# Editing a nanobody against a DUF5655 protein

The target is a DUF5655 domain-containing protein from Mycobacteriaceae.

Target sequence: MTVVDDWQRTCSEFRIEEIWTGVFASGFGEVGDGRSFSFHTEQHRLVVDIYRPRLAGPVPHDEDVVARGSRHLFEIDVTDERSLAAAVRDVVSGLTR

Starting nanobody binder, numbered sequentially: QVQLQESGGGLVQPGGSLRLSCAASGDISSFYASGWYRQSPGKQRELVATISSSGKTYHVYSVKGRFTISRENAKNAWYLQMNSLKPEDTGVYYCHAEISVTTESWGQGTQVTVSS

The predicted pose of the binder on its target:
Amino acid sequence: MTVVDDWQRTCSEFRIEEIWTGVFASGFGEVGDGRSFSFHTEQHRLVVDIYRPRLAGPVPHDEDVVARGSRHLFEIDVTDERSLAAAVRDVVSGLTR
Amino acid sequence: QVQLQESGGGLVQPGGSLRLSCAASGDISSFYASGWYRQSPGKQRELVATISSSGKTYHVYSVKGRFTISRENAKNAWYLQMNSLKPEDTGVYYCHAEISVTTESWGQGTQVTVSS
Repeated sequence: MTVVDDWQRTCSEFRIEEIWTGVFASGFGEVGDGRSFSFHTEQHRLVVDIYRPRLAGPVPHDEDVVARGSRHLFEIDVTDERSLAAAVRDVVSGLTR
Repeated sequence: QVQLQESGGGLVQPGGSLRLSCAASGDISSFYASGWYRQSPGKQRELVATISSSGKTYHVYSVKGRFTISRENAKNAWYLQMNSLKPEDTGVYYCHAEISVTTESWGQGTQVTVSS
């Protein structure tokens, strides 16, 4: 195993790159398998889009969406970063099983 | 797949009441949430109310205090009691099930018209 392999293995983990909390929470991140995701709150639901790997440009488009999921916001404090991040991880995990 | 069917819509005068029912073709006890949306002419479908599997409820501000969502697992059904109806409540009402993070189901819709 080389140093490059270790770096690539580390970079292939689930992570949230940006997260904005509040009534209109949103953000984006990486699934960990080459796909990215974005999320936002809408009508008392957390909505997550998973995008295909190797996007054509820097901003994903609707045709890049390969999976979409959501959950209700009950028991989620969207003003608390840890609560929101845990919910995002749960939805992404459900979409990628 | 779960099928949903609304009933209880109709024509009612302002200040009147209606009770909408949603019947599901399968067991609803494991649904993440059950809800009601509505769509007025020329507008997008919008949430009205939702109820979680544990019985927690959320109502949008415009209906809070007038509408009440409820759920009856034994009958595989949920309801929307609509009181003090206003012309602004006119629209097609759709029941909605959030079965899992990847799976949802919608009814075909029932017309509610509030007019004198």

All structures and outcomes here are model predictions, untested by experiment.

## CDR2, CDR3 and the target's strands

Problem: Binder S54 (CDR2) grazes target E75, and binder H96 (CDR3) grazes target R45. What do S54->P and H96->L do?

Solution: By the model, binding becomes far less likely, so the start remains the running best. No reliable pose emerges. Such faint contacts explain little; proline's rigidity or the loss of histidine may disturb the loops.

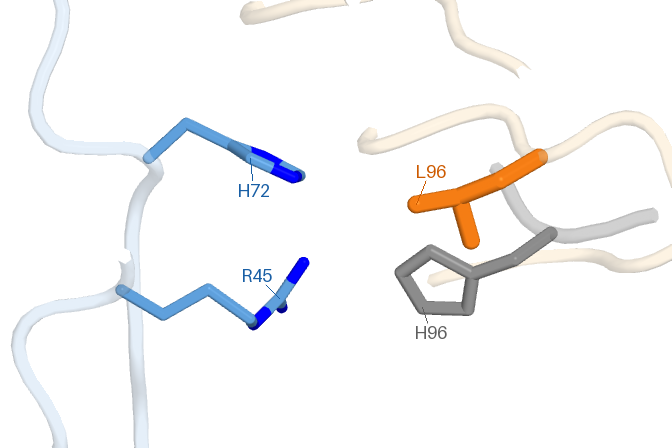
H96->L near target R45 and H72, with the old side chain gray, the new one orange and target residues blue. The close-ups each come from a single predicted structure, whose polar contacts are dashed; the text counts only contacts that most of the models share.

Problem: Binder T50 (CDR2) rests on target F74. Binder V101 (CDR3) pairs its backbone with target S70 and packs against target V91 and G94 in a helix. How do T50->L and V101->Y fare?

Solution: The variant is predicted less likely to bind and is dropped. L50 still meets target F74, and Y101 adds target R71 and D90. These contacts do not explain the decline, which either edit could cause.

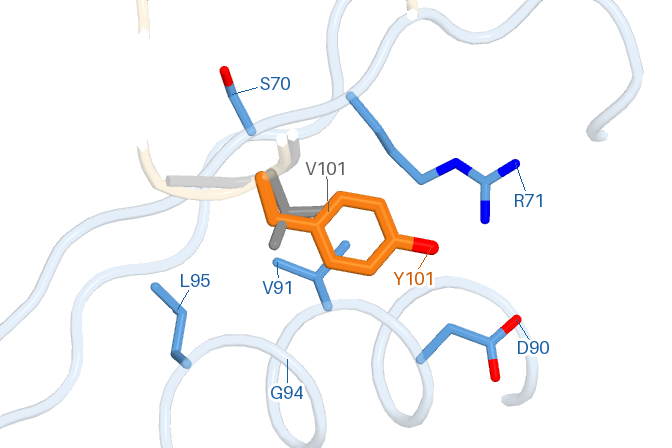
V101->Y with target S70, R71, D90, V91, G94 and L95.

Problem: Binder V101 lies against the target's helix, and binder E104 (CDR3) forms a salt bridge with target R45. What follows from V101->A and E104->S?

Solution: The modelled chance of binding falls steeply, and neither edit is kept. No pose is trustworthy. Removing both nonpolar surface and a charge pair plausibly leaves CDR3 poorly anchored.

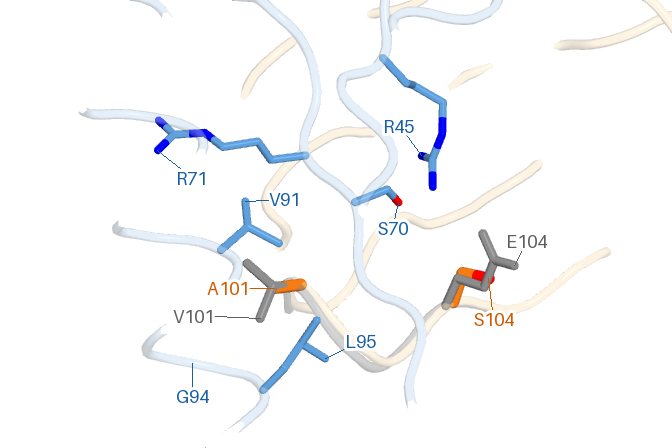
V101->A and E104->S with target R45, S70, R71, V91, G94 and L95.

Problem: Binder E98 (CDR3) pairs with target R45, packs on target R71 and H72, and hydrogen-bonds to the latter's backbone. What if E98->Q joins V101->F, beside the target's helix?

Solution: The model finds this design more likely to bind, making it the running best. Neutral Q98 hydrogen-bonds to target R45 and S70, F101 adds target R71 and D90, and binder T50 gains target H72. The ring's broader packing may help, but this step cannot separate the edits.

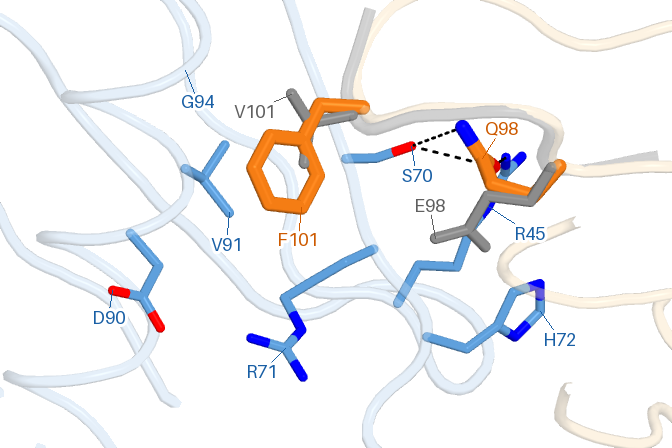
V101->F and E98->Q with target R45, S70, R71, H72, D90, V91 and G94.

Problem: Binder A33 (CDR1) packs on target H72, and binder S52 (CDR2) on target F74. What comes of A33->G and S52->F?

Solution: Binding is much less likely in the model, and both are discarded. The pose is uncertain. Glycine removes the methyl group facing the target's histidine, while phenylalanine may be too bulky for serine's place.

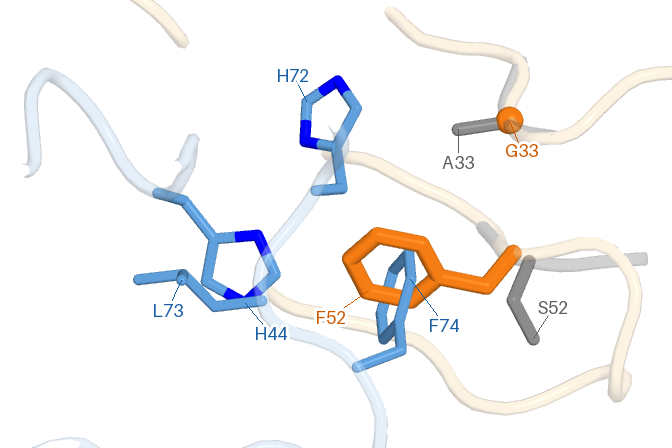
S52->F and A33->G, overlaid on the earlier design's pose, with target H44, H72, L73 and F74.

## The helix face and flanking contacts

Problem: Binder F101 covers target R71, D90, V91 and G94, while binder T102 (CDR3) brushes target R68 and L95. How do F101->L and T102->V compare with the running best?

Solution: The predicted likelihood of binding rises, and both are carried forward. L101 gives up target R71 and D90, V102 lightly touches target R68, G69 and L95, and binder Y58 loses target F74. The contacts offer no clear reason, though a nonpolar residue at 102 may suit the target's leucine.

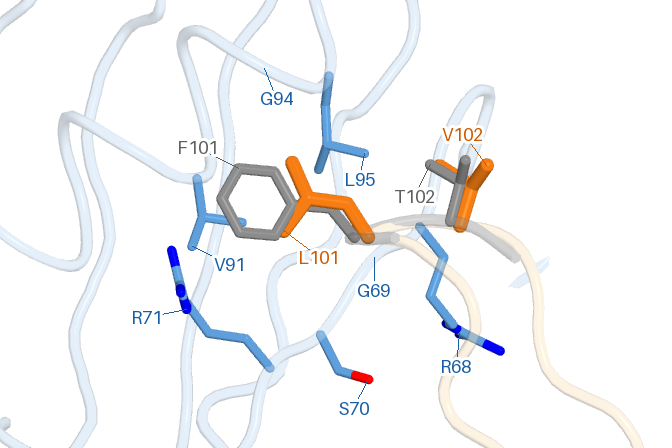
F101->L and T102->V with target R68, G69, S70, R71, V91, G94 and L95.

Problem: Binder I51 (CDR2) just reaches target F74, and binder E104 pairs with target R45. What is the effect of I51->M and E104->D?

Solution: The model rates binding far less likely, so the running best stands. Both contacts survive, leaving the drop unexplained. Shorter aspartate might strain the salt bridge, or methionine might unsettle CDR2.

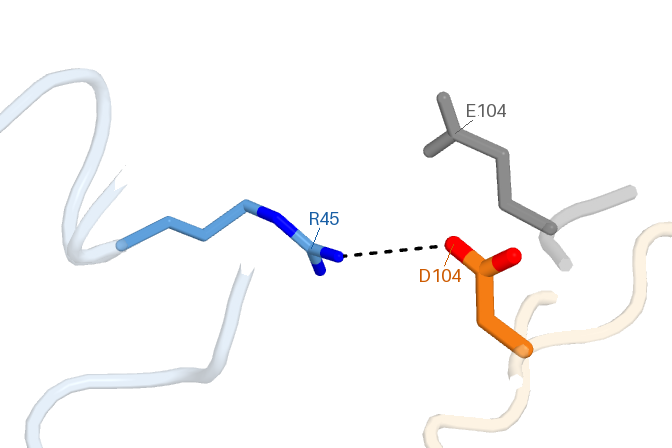
E104->D beside target R45.

Problem: Binder Y32 (CDR1) now only skims target R71, and binder L101 packs on target V91 and G94. What happens with Y32->H and L101->F?

Solution: This pair is more likely to bind, by the model, and becomes the running best. H32 has no lasting target contact, while F101 recovers target R71 and D90. Binder Y58 regains target F74, and binder V102 settles against target L95. Wider packing is a plausible cause, though H32 may contribute.

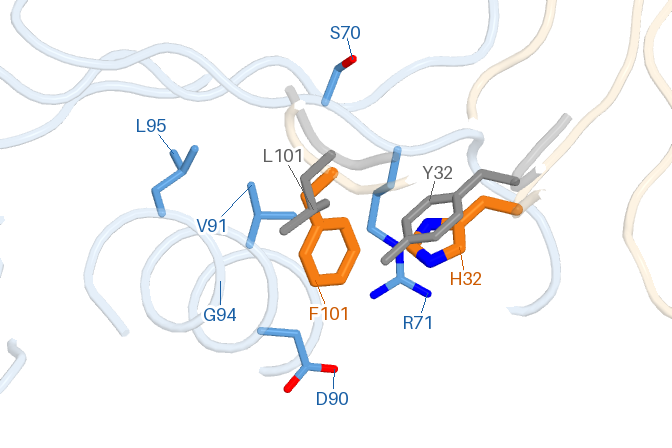
L101->F and Y32->H with target S70, R71, D90, V91, G94 and L95.

Problem: Binder T50 lies against target H72 and F74, and binder F101 spans target R71 and the helix. Where do T50->K and F101->V lead?

Solution: Predicted binding becomes far less likely, and the pair is set aside. The model cannot place the binder confidently. A long, charged lysine may fit badly against the two rings, and valine offers less surface.

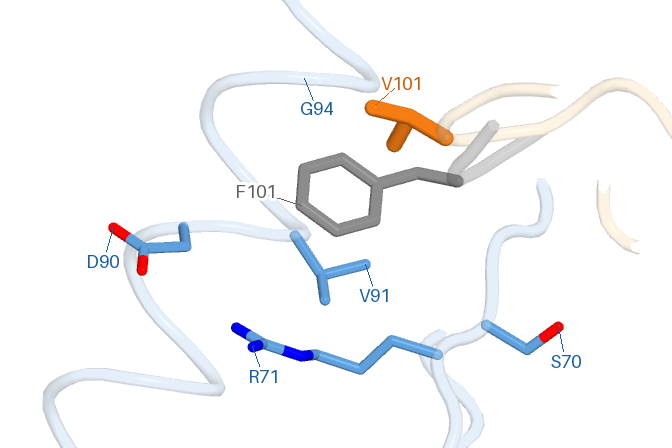
F101->V, overlaid on the earlier design's pose, with target S70, R71, D90, V91 and G94.

Problem: Binder F101 touches target R71, D90, V91 and G94. What does F101->V do alone?

Solution: It makes binding less likely in the model, so F101 stays. V101 keeps the backbone bond to target S70 but loses target R71 and D90, suggesting that the ring's reach matters. The milder decline also implicates T50->K in the previous step.

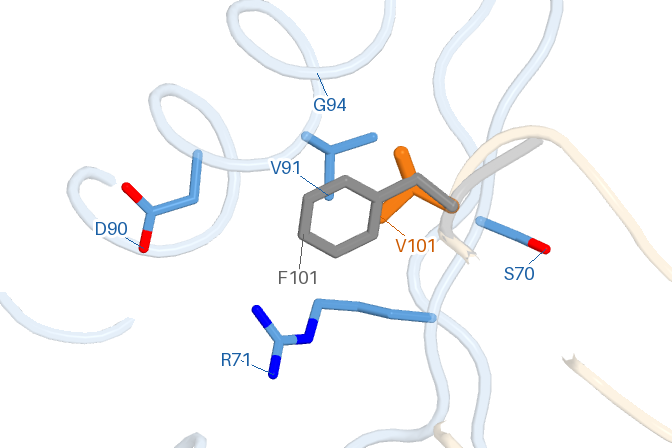
F101->V with target S70, R71, D90, V91 and G94.

## Around target H72, F74 and E75

Problem: Binder T50 packs on target H72 and F74. How does T50->E fare?

Solution: By the model, this variant is much less likely to bind, and it is dropped. E50 hydrogen-bonds to target H44 and keeps target F74 but leaves target H72, which gains a backbone hydrogen bond with binder H32. Partly burying a charge probably costs more than these bonds repay, as may also hold for lysine.

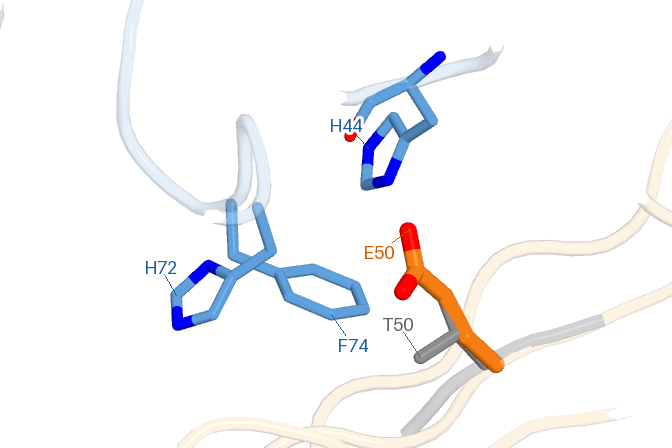
T50->E with target H44, H72 and F74.

Problem: Binder Y58 (CDR2) rests on target H44 and F74, and binder F101 on target R71 and the helix. What results from Y58->Q and F101->L?

Solution: The computed prospect of binding drops sharply, leaving the running best unchanged. No dependable pose is found. An earlier running best tolerated L101, so losing tyrosine's aromatic packing is the likelier cause.

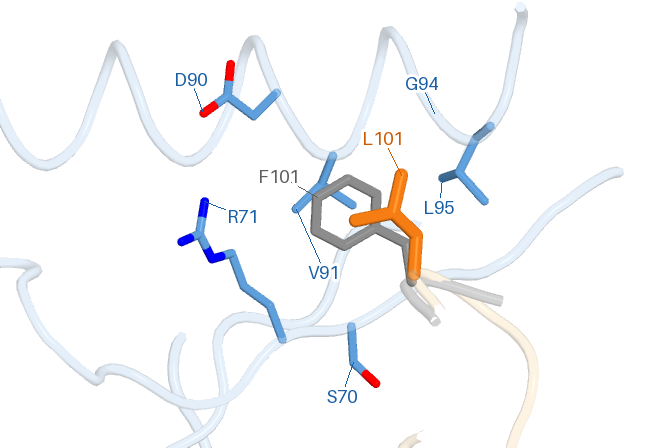
F101->L, overlaid on the earlier design's pose, with target S70, R71, D90, V91, G94 and L95.

Problem: Binder T50 contacts target H72 and F74, and binder S54 grazes target E75. What about T50->N with S54->M?

Solution: Binding is less likely, according to the model, and neither is retained. N50 keeps both contacts and hydrogen-bonds to target H72, which binder Q98 now also touches. M54 finds no steady partner. The contacts leave this unexplained, though threonine's compact, branched shape may fit best.

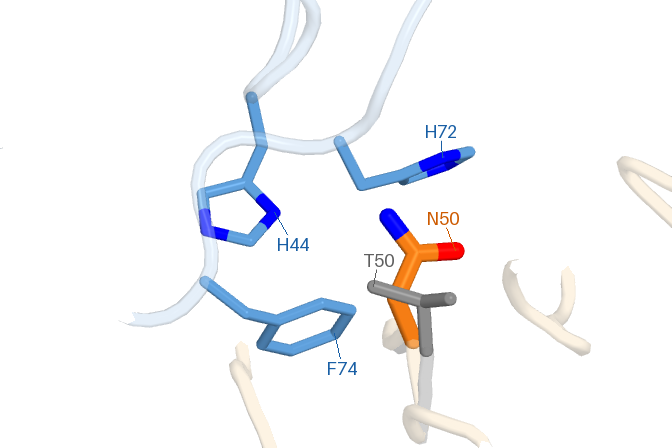
T50->N with target H44, H72 and F74.

Problem: Binder I51 and S54 lightly touch target F74 and E75, respectively. What do I51->T and S54->R bring?

Solution: The model finds binding about as likely as before, so the running best holds. T51 still brushes target F74. R54 forms a salt bridge with target E75, but binder K56 stops packing on that residue, so the gain and loss may cancel.

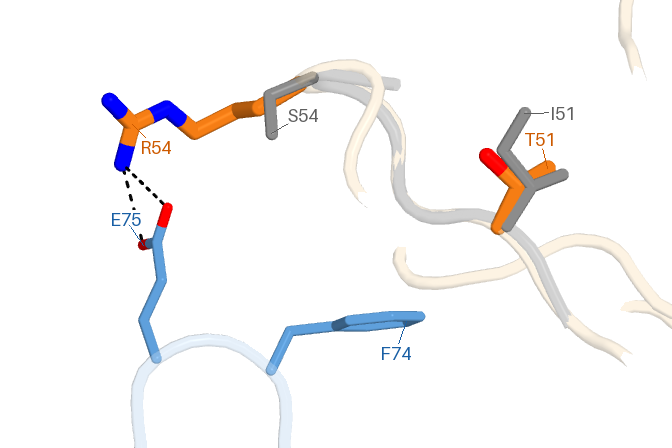
S54->R and I51->T with target F74 and E75.

Problem: Binder I51 skims target F74, and binder S52 packs on it. How do I51->N and S52->D turn out?

Solution: They lower the predicted chance of binding and are not kept. Both contacts persist, but framework residue L47 of the binder stops packing on target Q43. A charge beside the target's phenyl ring may be unfavorable, or asparagine may support CDR2 poorly.

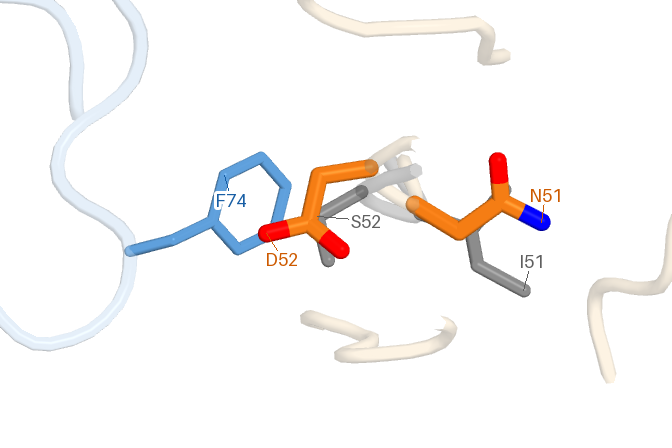
S52->D and I51->N beside target F74.

## CDR3 beside target L95

Problem: Binder V102 packs on target L95. What does V102->A do?

Solution: The design is more likely to bind, by the model, and becomes the running best. A102 only brushes target R68, G69 and L95, while binder Q98 gains packing on target S70. The smaller side chain may let CDR3 settle closer to the target's strand.

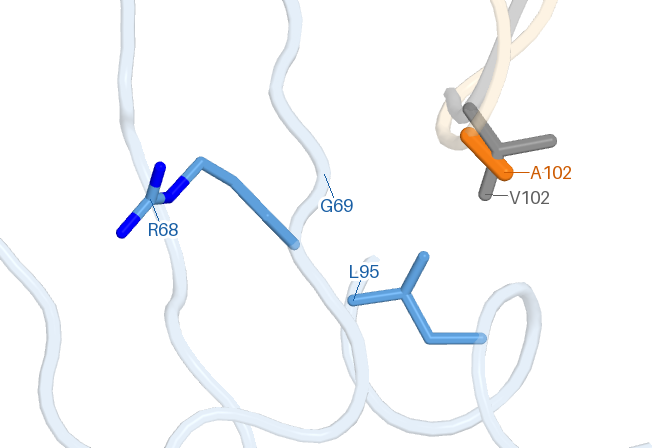
V102->A with target R68, G69 and L95.

## What this target wants

The best design overall carries Y32->H, E98->Q, V101->F and T102->A. It has a confidently modelled interface and is predicted far more likely to bind than the start.

Its sequence: QVQLQESGGGLVQPGGSLRLSCAASGDISSFHASGWYRQSPGKQRELVATISSSGKTYHVYSVKGRFTISRENAKNAWYLQMNSLKPEDTGVYYCHAQISFATESWGQGTQVTVSS

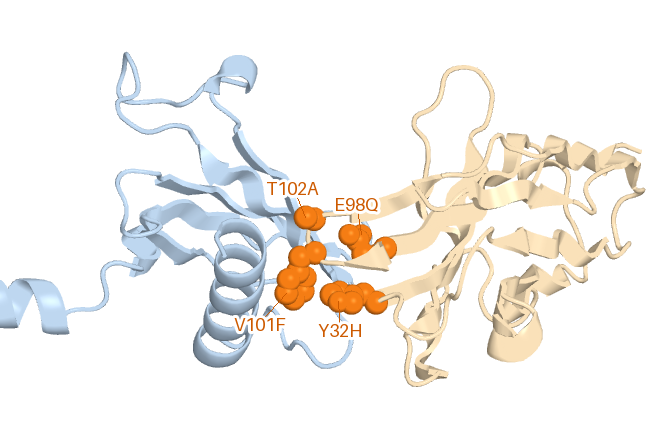
The final complex, with the target pale blue, the binder pale orange and side chains that differ from the start as orange spheres.

In CDR3, the predictions favor phenylalanine at binder 101, backbone-paired with target S70 and packed on target R71, D90 and V91, followed by a small alanine at 102. Binder Q98 supplies hydrogen bonds to target R45 and S70, and binder E104 a salt bridge to target R45, though neither position was edited alone.

Around target H72 and F74, the predictions favor compact, uncharged side chains at binder A33, T50 and S52. Beside them, aromatic binder Y58 covers target H44 and F74, and positive binder K56 pairs with target E75. The framework contributes too: binder Y37 hydrogen-bonds to target R45, and binder R45 and L47 make backbone hydrogen bonds with target Q43.

The clearest things to avoid are a charge at binder 50 and valine in place of F101. Paired edits also caution against changing binder E104 or Y58, or adding bulk or charge at binder 52. An extra hydrogen bond or salt bridge does not by itself ensure a better prediction.